User: The target is bacterial 6-carboxy-5,6,7,8-tetrahydropterin synthase.

Target sequence: MIIRREYRFEASHQLTRHPGRCQRLHGHSYRFLVDVEGPIERDQEMVLDFEDLDRIVGEEVLARLDHYHLNDVIDYPTAEWIAVWIWRALAPRLPGLRRVELFEMDGASVIYRGEDPDAR

Starting nanobody, numbered sequentially along the chain: QVQLVESGGGSVQAGGSLRLSCAASGQTFSIFSMGWFRQAPGKEREGVAALFVRYGITYYADSVKGRFTVSLDNAKNTVYLQMNSLKPEDTALYYCAAVNRGPRRALAVESYDYWGQGTQVTVSA

Computed backbone of the complex, before any changes:
Amino acid sequence: MIIRREYRFEASHQLTRHPGRCQRLHGHSYRFLVDVEGPIERDQEMVLDFEDLDRIVGEEVLARLDHYHLNDVIDYPTAEWIAVWIWRALAPRLPGLRRVELFEMDGASVIYRGEDPDAR
Amino acid sequence: QVQLVESGGGSVQAGGSLRLSCAASGQTFSIFSMGWFRQAPGKEREGVAALFVRYGITYYADSVKGRFTVSLDNAKNTVYLQMNSLKPEDTALYYCAAVNRGPRRALAVESYDYWGQGTQVTVSA
Repeated sequence: MIIRREYRFEASHQLTRHPGRCQRLHGHSYRFLVDVEGPIERDQEMVLDFEDLDRIVGEEVLARLDHYHLNDVIDYPTAEWIAVWIWRALAPRLPGLRRVELFEMDGASVIYRGEDPDAR
Repeated sequence: QVQLVESGGGSVQAGGSLRLSCAASGQTFSIFSMGWFRQAPGKEREGVAALFVRYGITYYADSVKGRFTVSLDNAKNTVYLQMNSLKPEDTALYYCAAVNRGPRRALAVESYDYWGQGTQVTVSA
């Protein structure tokens, strides 16, 4: 079974290799979805308690990204690499982590499932 | 710009309870985290509890876990600290703090920008 939770943070970034306005410092309201897959555990009749998921995501992602300049945290913070960073921050504490979906704007997202991001 | 005002401190016997309040005013819409800190005489200020406001996510120091509960009244922009099963070692000046970004560490003093003046809690044996 899959559970899903939505989170938001505000951050700035700069993409020096981009030919357009993203070369300059600018900010986004980021939104991301976290999917966790697993069996319904017998002790609580849940895949994972949403309060526990929120604490993990709060501690590993929100506390570290919200109102920061992402270039200070992530080497080249495109939406793709932000999604990879979020996955890598969460995966050690979420063994059932199945999917991270990151939105920089409405209607456009990056979906990351833990594949090798350097596989070309 | 955020202003914080603590209230609810006082004297109580060990095993007793108190509820602290922290009213926030000013630019409160951007508050990410509100926290409770304490400083006993001759000791460093330490984190007690924190709340990530928009998600209701709570964090507690090990020394207070299961005894203290942080909560939020969104309508009043007020955070509470319910302190149960109080011990003499809980005696301290209690501060409310706030920050408009991720605190990096939820209970770290250096992560918070706005501070109240403090309210005294005294727990007698």

Expert: All structures and outcomes described here are computed predictions, unverified by measurement.

User: The first variant swaps the binder's Y to D at position 55 and P to G at position 103. Keep or toss, binding-wise?

Expert: Toss; predicted binding worsens greatly. In the starting design, binder Y55 rests against target Y7 and L62 and hydrogen-bonds to the backbone of R8, while binder P103 touches target A63. The variant has no reliable pose. Aspartate may be too short to replace the ring, and glycine may loosen the loop. The starting design remains the template, the best design so far, on which each variant is built.

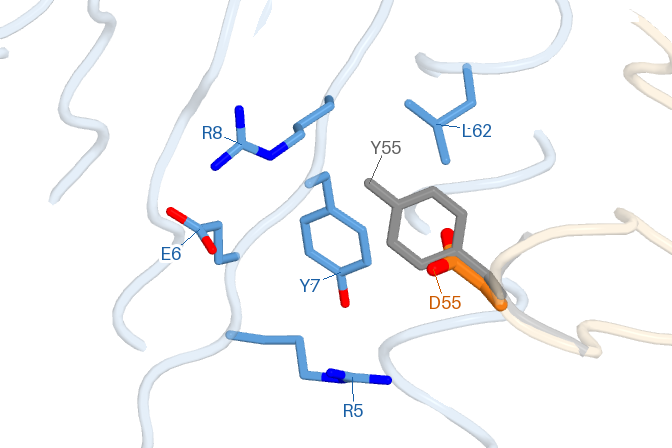
Binder Y to D at position 55 is overlaid on the template's pose near target Y7, R8 and L62, with the old side chain gray, the new one orange and target residues blue. Throughout, dashed lines are the polar contacts of just the one model drawn; the text goes by what most predictions agree on, which may be fewer bonds.

User: Which way does affinity shift with F to Y at position 52 and Y to L at position 59?

Expert: Downward; predicted affinity drops sharply. Binder F52 lies against target G58 and A63, where an added hydroxyl may not fit. Binder Y59 hydrogen-bonds to the backbone of target R55 and E59, which leucine's side chain cannot do. Either swap could be responsible, and the variant cannot be placed with confidence.

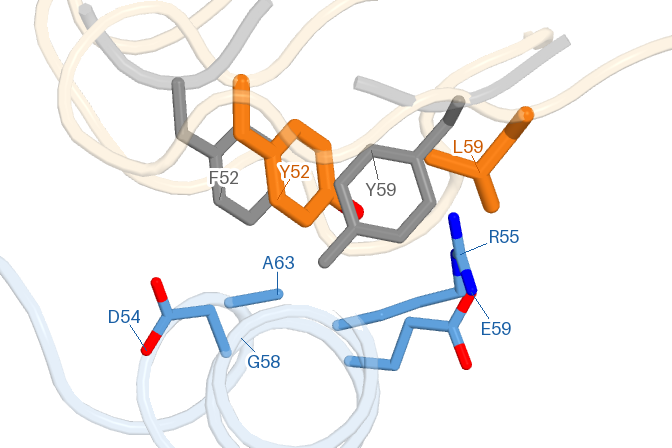
Binder Y to L at position 59 and F to Y at position 52 appear with target R55, G58, E59 and A63.

User: After Y to Q at position 55 and I to V at position 57, does the binder attach better?

Expert: No, it is predicted to attach less well. Binder I57 sits against target D54 and R55, and the shorter valine may reach them poorly. Glutamine can hydrogen-bond but lacks the broad ring of binder Y55. Both explanations are inferences, since the new contacts are uncertain.

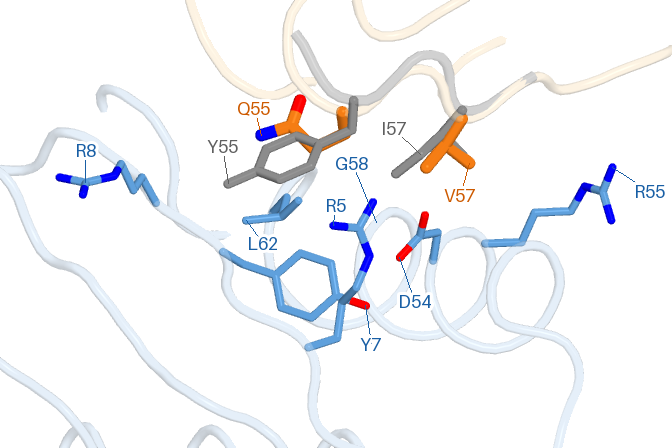
Binder Y to Q at position 55 and I to V at position 57 are overlaid on the template's pose near target R8, D54, R55 and L62.

User: Give a verdict on Y to L at position 55 with R to H at position 101: tighter, looser or the same?

Expert: Much looser, as modelled, with no dependable pose. Leucine keeps binder position 55 hydrophobic but cannot supply the side-chain hydrogen bond to target R8. Binder R101 leans on target H67 and Y68, which histidine may not reach as well. The two effects cannot be separated.

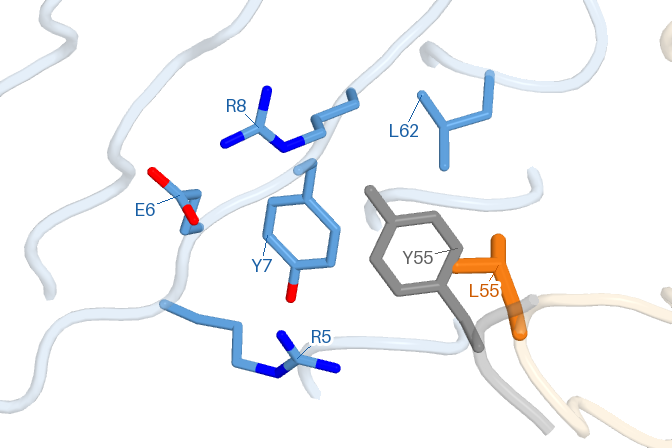
Binder Y to L at position 55 is shown beside target Y7, R8 and L62.

User: Does I to E at position 57, with R to Q at position 104, reduce affinity?

Expert: Yes, computed affinity falls steeply, and no clear binding arrangement emerges. Replacing binder I57 with glutamate may put a negative charge beside target D54. Binder R104 contacts and hydrogen-bonds to target Y68 and shares a backbone hydrogen bond with target A63, an arrangement glutamine might disturb.

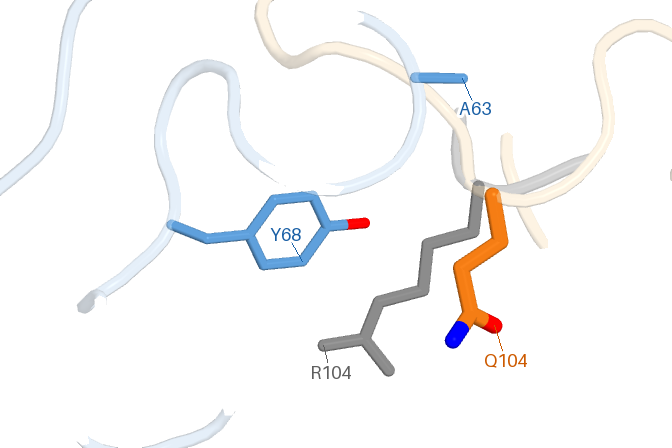
Binder R to Q at position 104 is laid onto the template's pose beside target A63 and Y68.

User: True or false: F to Y at position 32 plus P to L at position 103 strengthens binding.

Expert: False; predicted binding gets far weaker. Binder F32 nestles against target L62 and D66, and binder P103 against target A63. The variant's placement is unresolved, but a hydroxyl could be costly to bury there, and leucine removes proline's restraint on the CDR3 loop.

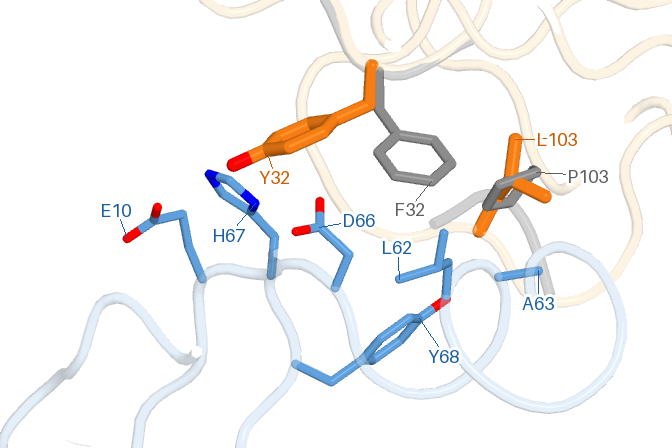
Binder F to Y at position 32 and P to L at position 103 are overlaid on the template's pose near target L62, A63 and D66.

User: F to L at position 32 and R to P at position 104: keep or toss?

Expert: Toss; binding is expected to be much worse, and there is no trustworthy pose. Leucine may cover target L62 less fully than binder F32 does. Proline lacks both a backbone NH and a long polar side chain, so it could break the bonds from binder R104 to target A63 and Y68.

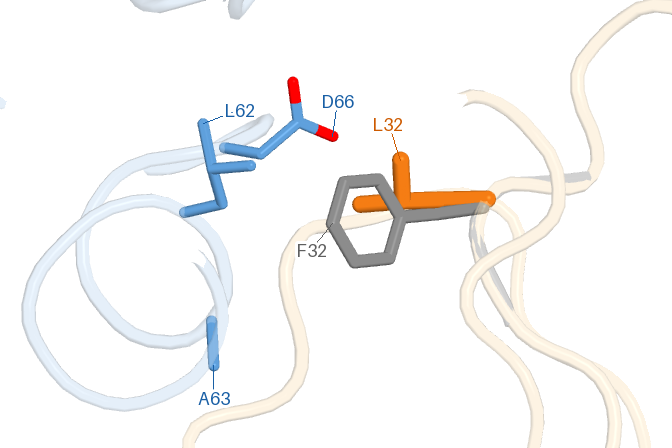
Binder F to L at position 32 is laid onto the template's pose near target L62, A63 and D66.

User: Predict the direction of the affinity shift for F to I at position 52 and I to L at position 57.

Expert: Downward, by a large predicted margin. Both swaps preserve hydrophobicity, so shape may matter where binder F52 meets target G58 and A63, or where binder I57 meets target D54 and R55. The new contacts are too uncertain to say which.

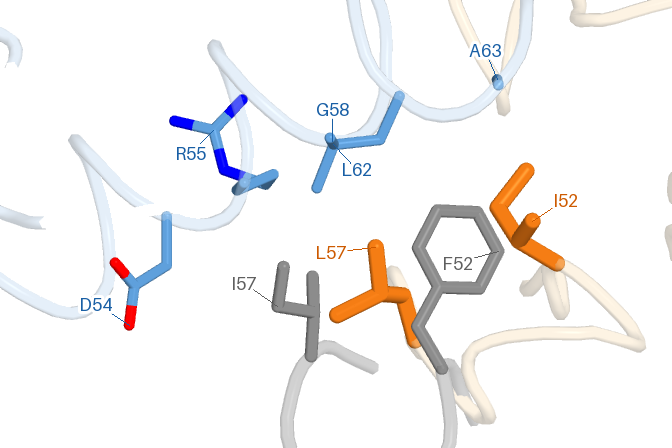
Binder I to L at position 57 and F to I at position 52 appear with target D54, R55, G58 and A63.

User: With Y to H at position 59 and R to N at position 101, does the binder attach better than before?

Expert: Yes, it is predicted to attach far better, and this variant becomes the template. Binder H59 rests on target R55 and E59 without tyrosine's hydrogen bonds to their backbone. Binder N101 only grazes target Y68, whereas arginine lay against both H67 and Y68.

The pose also shifts. Binder R54 gains a salt bridge with target D66, binder F32 picks up target A63, and binder F52 trades target A63 for E59. Binder G102 loses its hydrogen bonds to target D66 and Y68. The new seating and charge pairing may outweigh those losses, though neither swap can be credited alone.

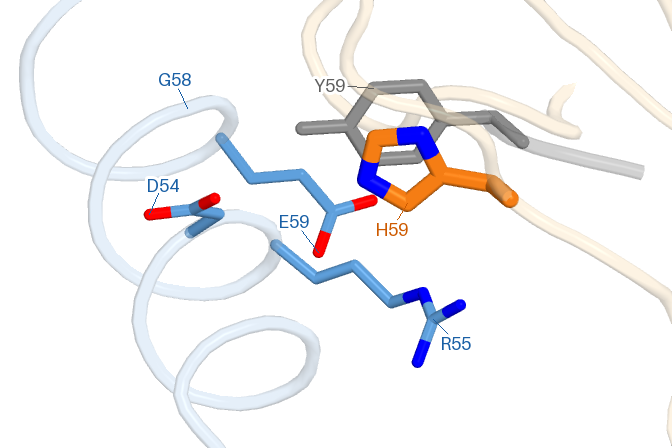
Binder Y to H at position 59 is shown with target D54, R55, G58 and E59.

User: What is the verdict on F to D at position 29 and H to Y at position 59: tighter, looser or the same?

Expert: Tighter, by prediction, so both swaps carry forward into the template. Binder Y59 keeps histidine's contacts with target R55 and E59 and restores the hydrogen bonds to their backbone, which plausibly helps. Binder position 29 has no stable target contact before or after, so contacts do not explain any contribution it makes.

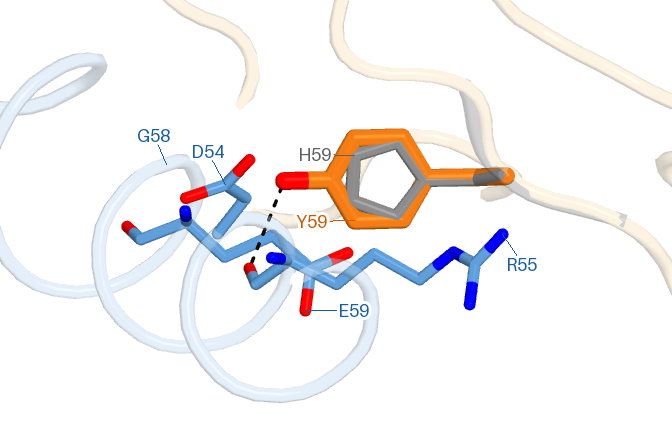
Binder H to Y at position 59 is shown with target D54, R55, G58 and E59.

User: Do F to N at position 52 and Y to H at position 59 reduce affinity?

Expert: Yes, predicted affinity decreases greatly, leaving no reliable pose. Small, polar asparagine probably cannot cover target G58 and E59 as binder F52 does. Histidine may again forfeit the hydrogen bonds of binder Y59, but it was tolerated in the previous template, so suspicion falls more on position 52.

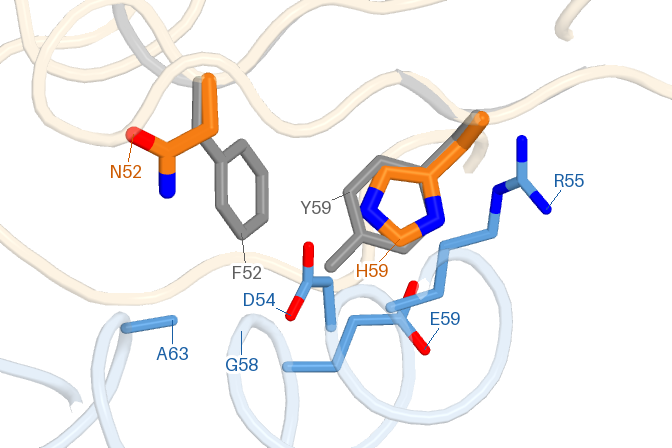
Binder Y to H at position 59 and F to N at position 52 are overlaid on the template's pose near target R55, G58 and E59.

User: True or false: F to K at position 52 with R to L at position 54 strengthens binding.

Expert: False; modelled binding is much weaker. Binder R54 pairs with target D66 and touches H67, and leucine cannot form that salt bridge. Flexible, charged lysine is probably also a poor substitute for the flat ring of binder F52 over target G58. Where this variant would sit is unclear.

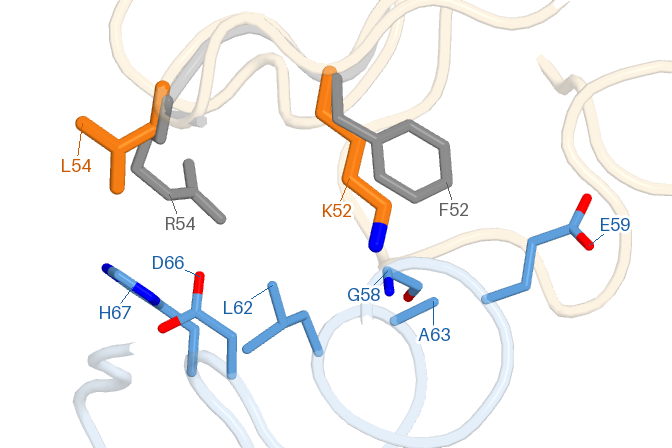
Binder F to K at position 52 and R to L at position 54 are overlaid on the template's pose near target G58, E59, D66 and H67.

User: R to K at position 54 and Y to F at position 59: keep or toss?

Expert: Either; predicted binding is about the same, so the template stays. Binder K54 preserves the salt bridge, resting against target D66 where arginine touched H67. Binder F59 still lies on target R55 and E59 but loses the hydrogen bonds. This suggests that the positive charge and the ring matter more than the hydroxyl.

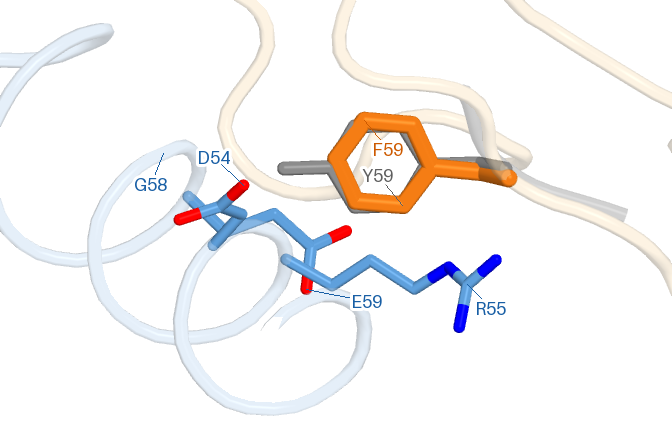
Binder Y to F at position 59 appears beside target R55, G58 and E59.

User: In which direction do F to L at position 32 and T to N at position 58 move affinity?

Expert: Downward; a large drop is predicted, without a dependable pose. Leucine may fill the space against target L62 and A63 less well than binder F32. Binder T58 bonds to target R55 through its own backbone, which asparagine could also do, so any harm from that swap may be indirect.

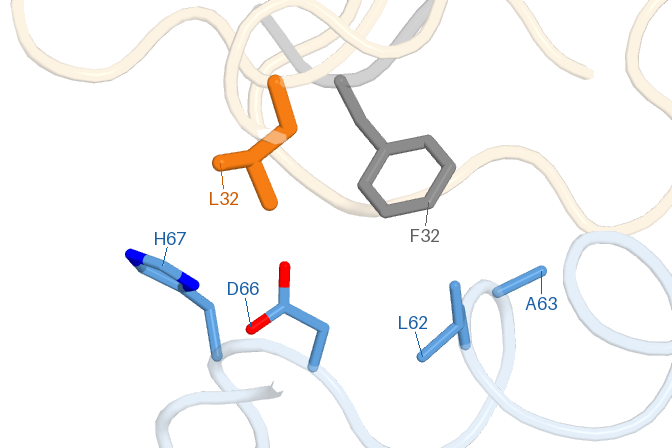
Binder F to L at position 32 is shown with target L62, A63, D66 and H67.

User: Does the binder attach better after R to Y at position 54 and Y to L at position 55?

Expert: No, it is expected to attach far less well. In the template, target D66 receives both a salt bridge from binder R54 and a hydrogen bond from binder Y55, which also contacts target L62 and bonds to the R8 backbone. The variant's contacts are uncertain, but removing the charge at 54 and the hydroxyl at 55 probably dismantles this network.

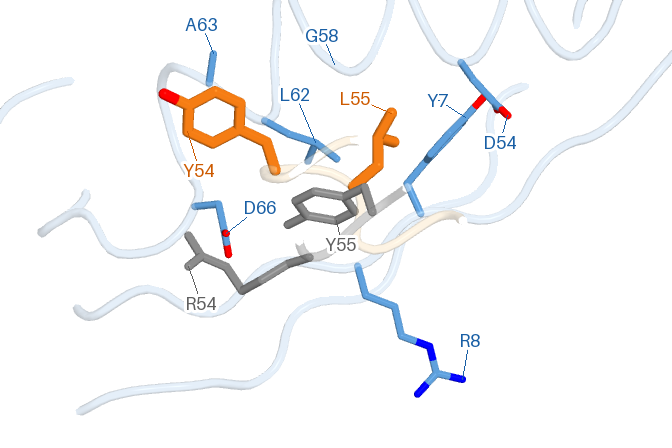
Binder Y to L at position 55 and R to Y at position 54 appear with target R8, L62 and D66.

User: Tighter, looser or the same for R to K at position 54 and R to H at position 104?

Expert: About the same, as computed, and the template is unchanged. Binder K54 loses arginine's contact with target H67 but again pairs with D66. Binder R104 only brushes target E59 and R64 in this pose, and histidine just skims E59, so there seems little to lose. Binder F52 also gains contact with target A63, with no evident net benefit.

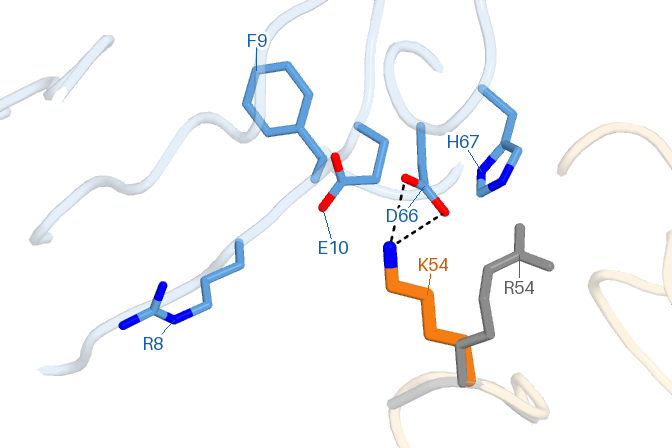
Binder R to K at position 54 is shown near target D66 and H67.

User: Does F to Y at position 32, together with Y to K at position 55, reduce affinity?

Expert: Yes, predicted affinity decreases sharply, and the binder has no well-defined placement. Lysine could in principle pair with target D66, but it lacks the ring that binder Y55 lays against target L62. The added hydroxyl at binder position 32 may also crowd target L62 and A63.

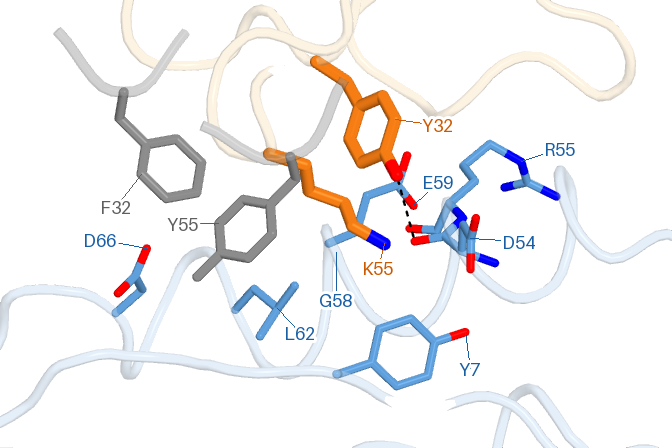
Binder Y to K at position 55 and F to Y at position 32 appear with target Y7, L62 and D66.

User: Which design comes out best overall?

Expert: The best is the template carrying F to D at position 29 and R to N at position 101, with tyrosine restored at position 59. It is predicted to bind far better than the start, with a confidently modelled interface.

Final sequence: QVQLVESGGGSVQAGGSLRLSCAASGQTDSIFSMGWFRQAPGKEREGVAALFVRYGITYYADSVKGRFTVSLDNAKNTVYLQMNSLKPEDTALYYCAAVNNGPRRALAVESYDYWGQGTQVTVSA

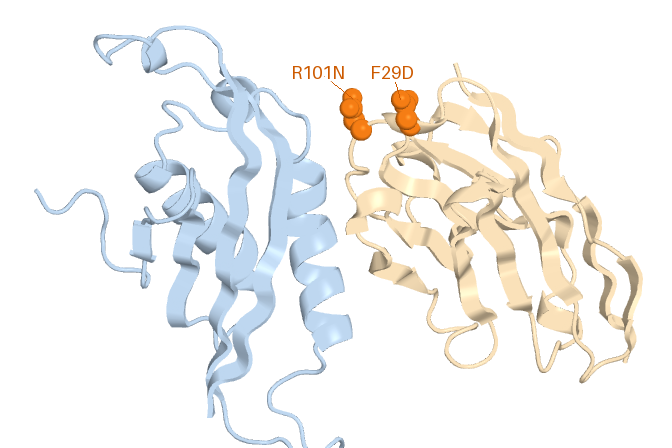
The whole final complex shows the target in pale blue and the binder in pale orange, with side chains that differ from the start as orange spheres.

User: What does this target want from a binder?

Expert: The predictions favor aromatic rings along the target's helical surface from D54 to A63, with a positive charge beside its loop residue D66. CDR2 carries most of the interface. Binder F52 covers target G58 and E59, and binder Y55 contacts target L62 while hydrogen-bonding to D66 and the R8 backbone. From CDR1, binder F32 covers target L62 and A63.

Binder position 54 suits arginine or lysine for the salt bridge, and position 59 suits a ring over target R55 and E59, its hydroxyl apparently optional. Binder I57 adds contact with target D54 and R55, while the backbones of binder T58 and A106 bond to target R55 and E59, respectively. In the favored pose, binder positions 101 and 104 do not appear to need arginine.

The predictions argue against replacing binder F32, F52, Y55 or I57, even with similar side chains, and against removing the charge at position 54. Because the swaps come in pairs, these cautions rest on recurring patterns rather than isolated effects.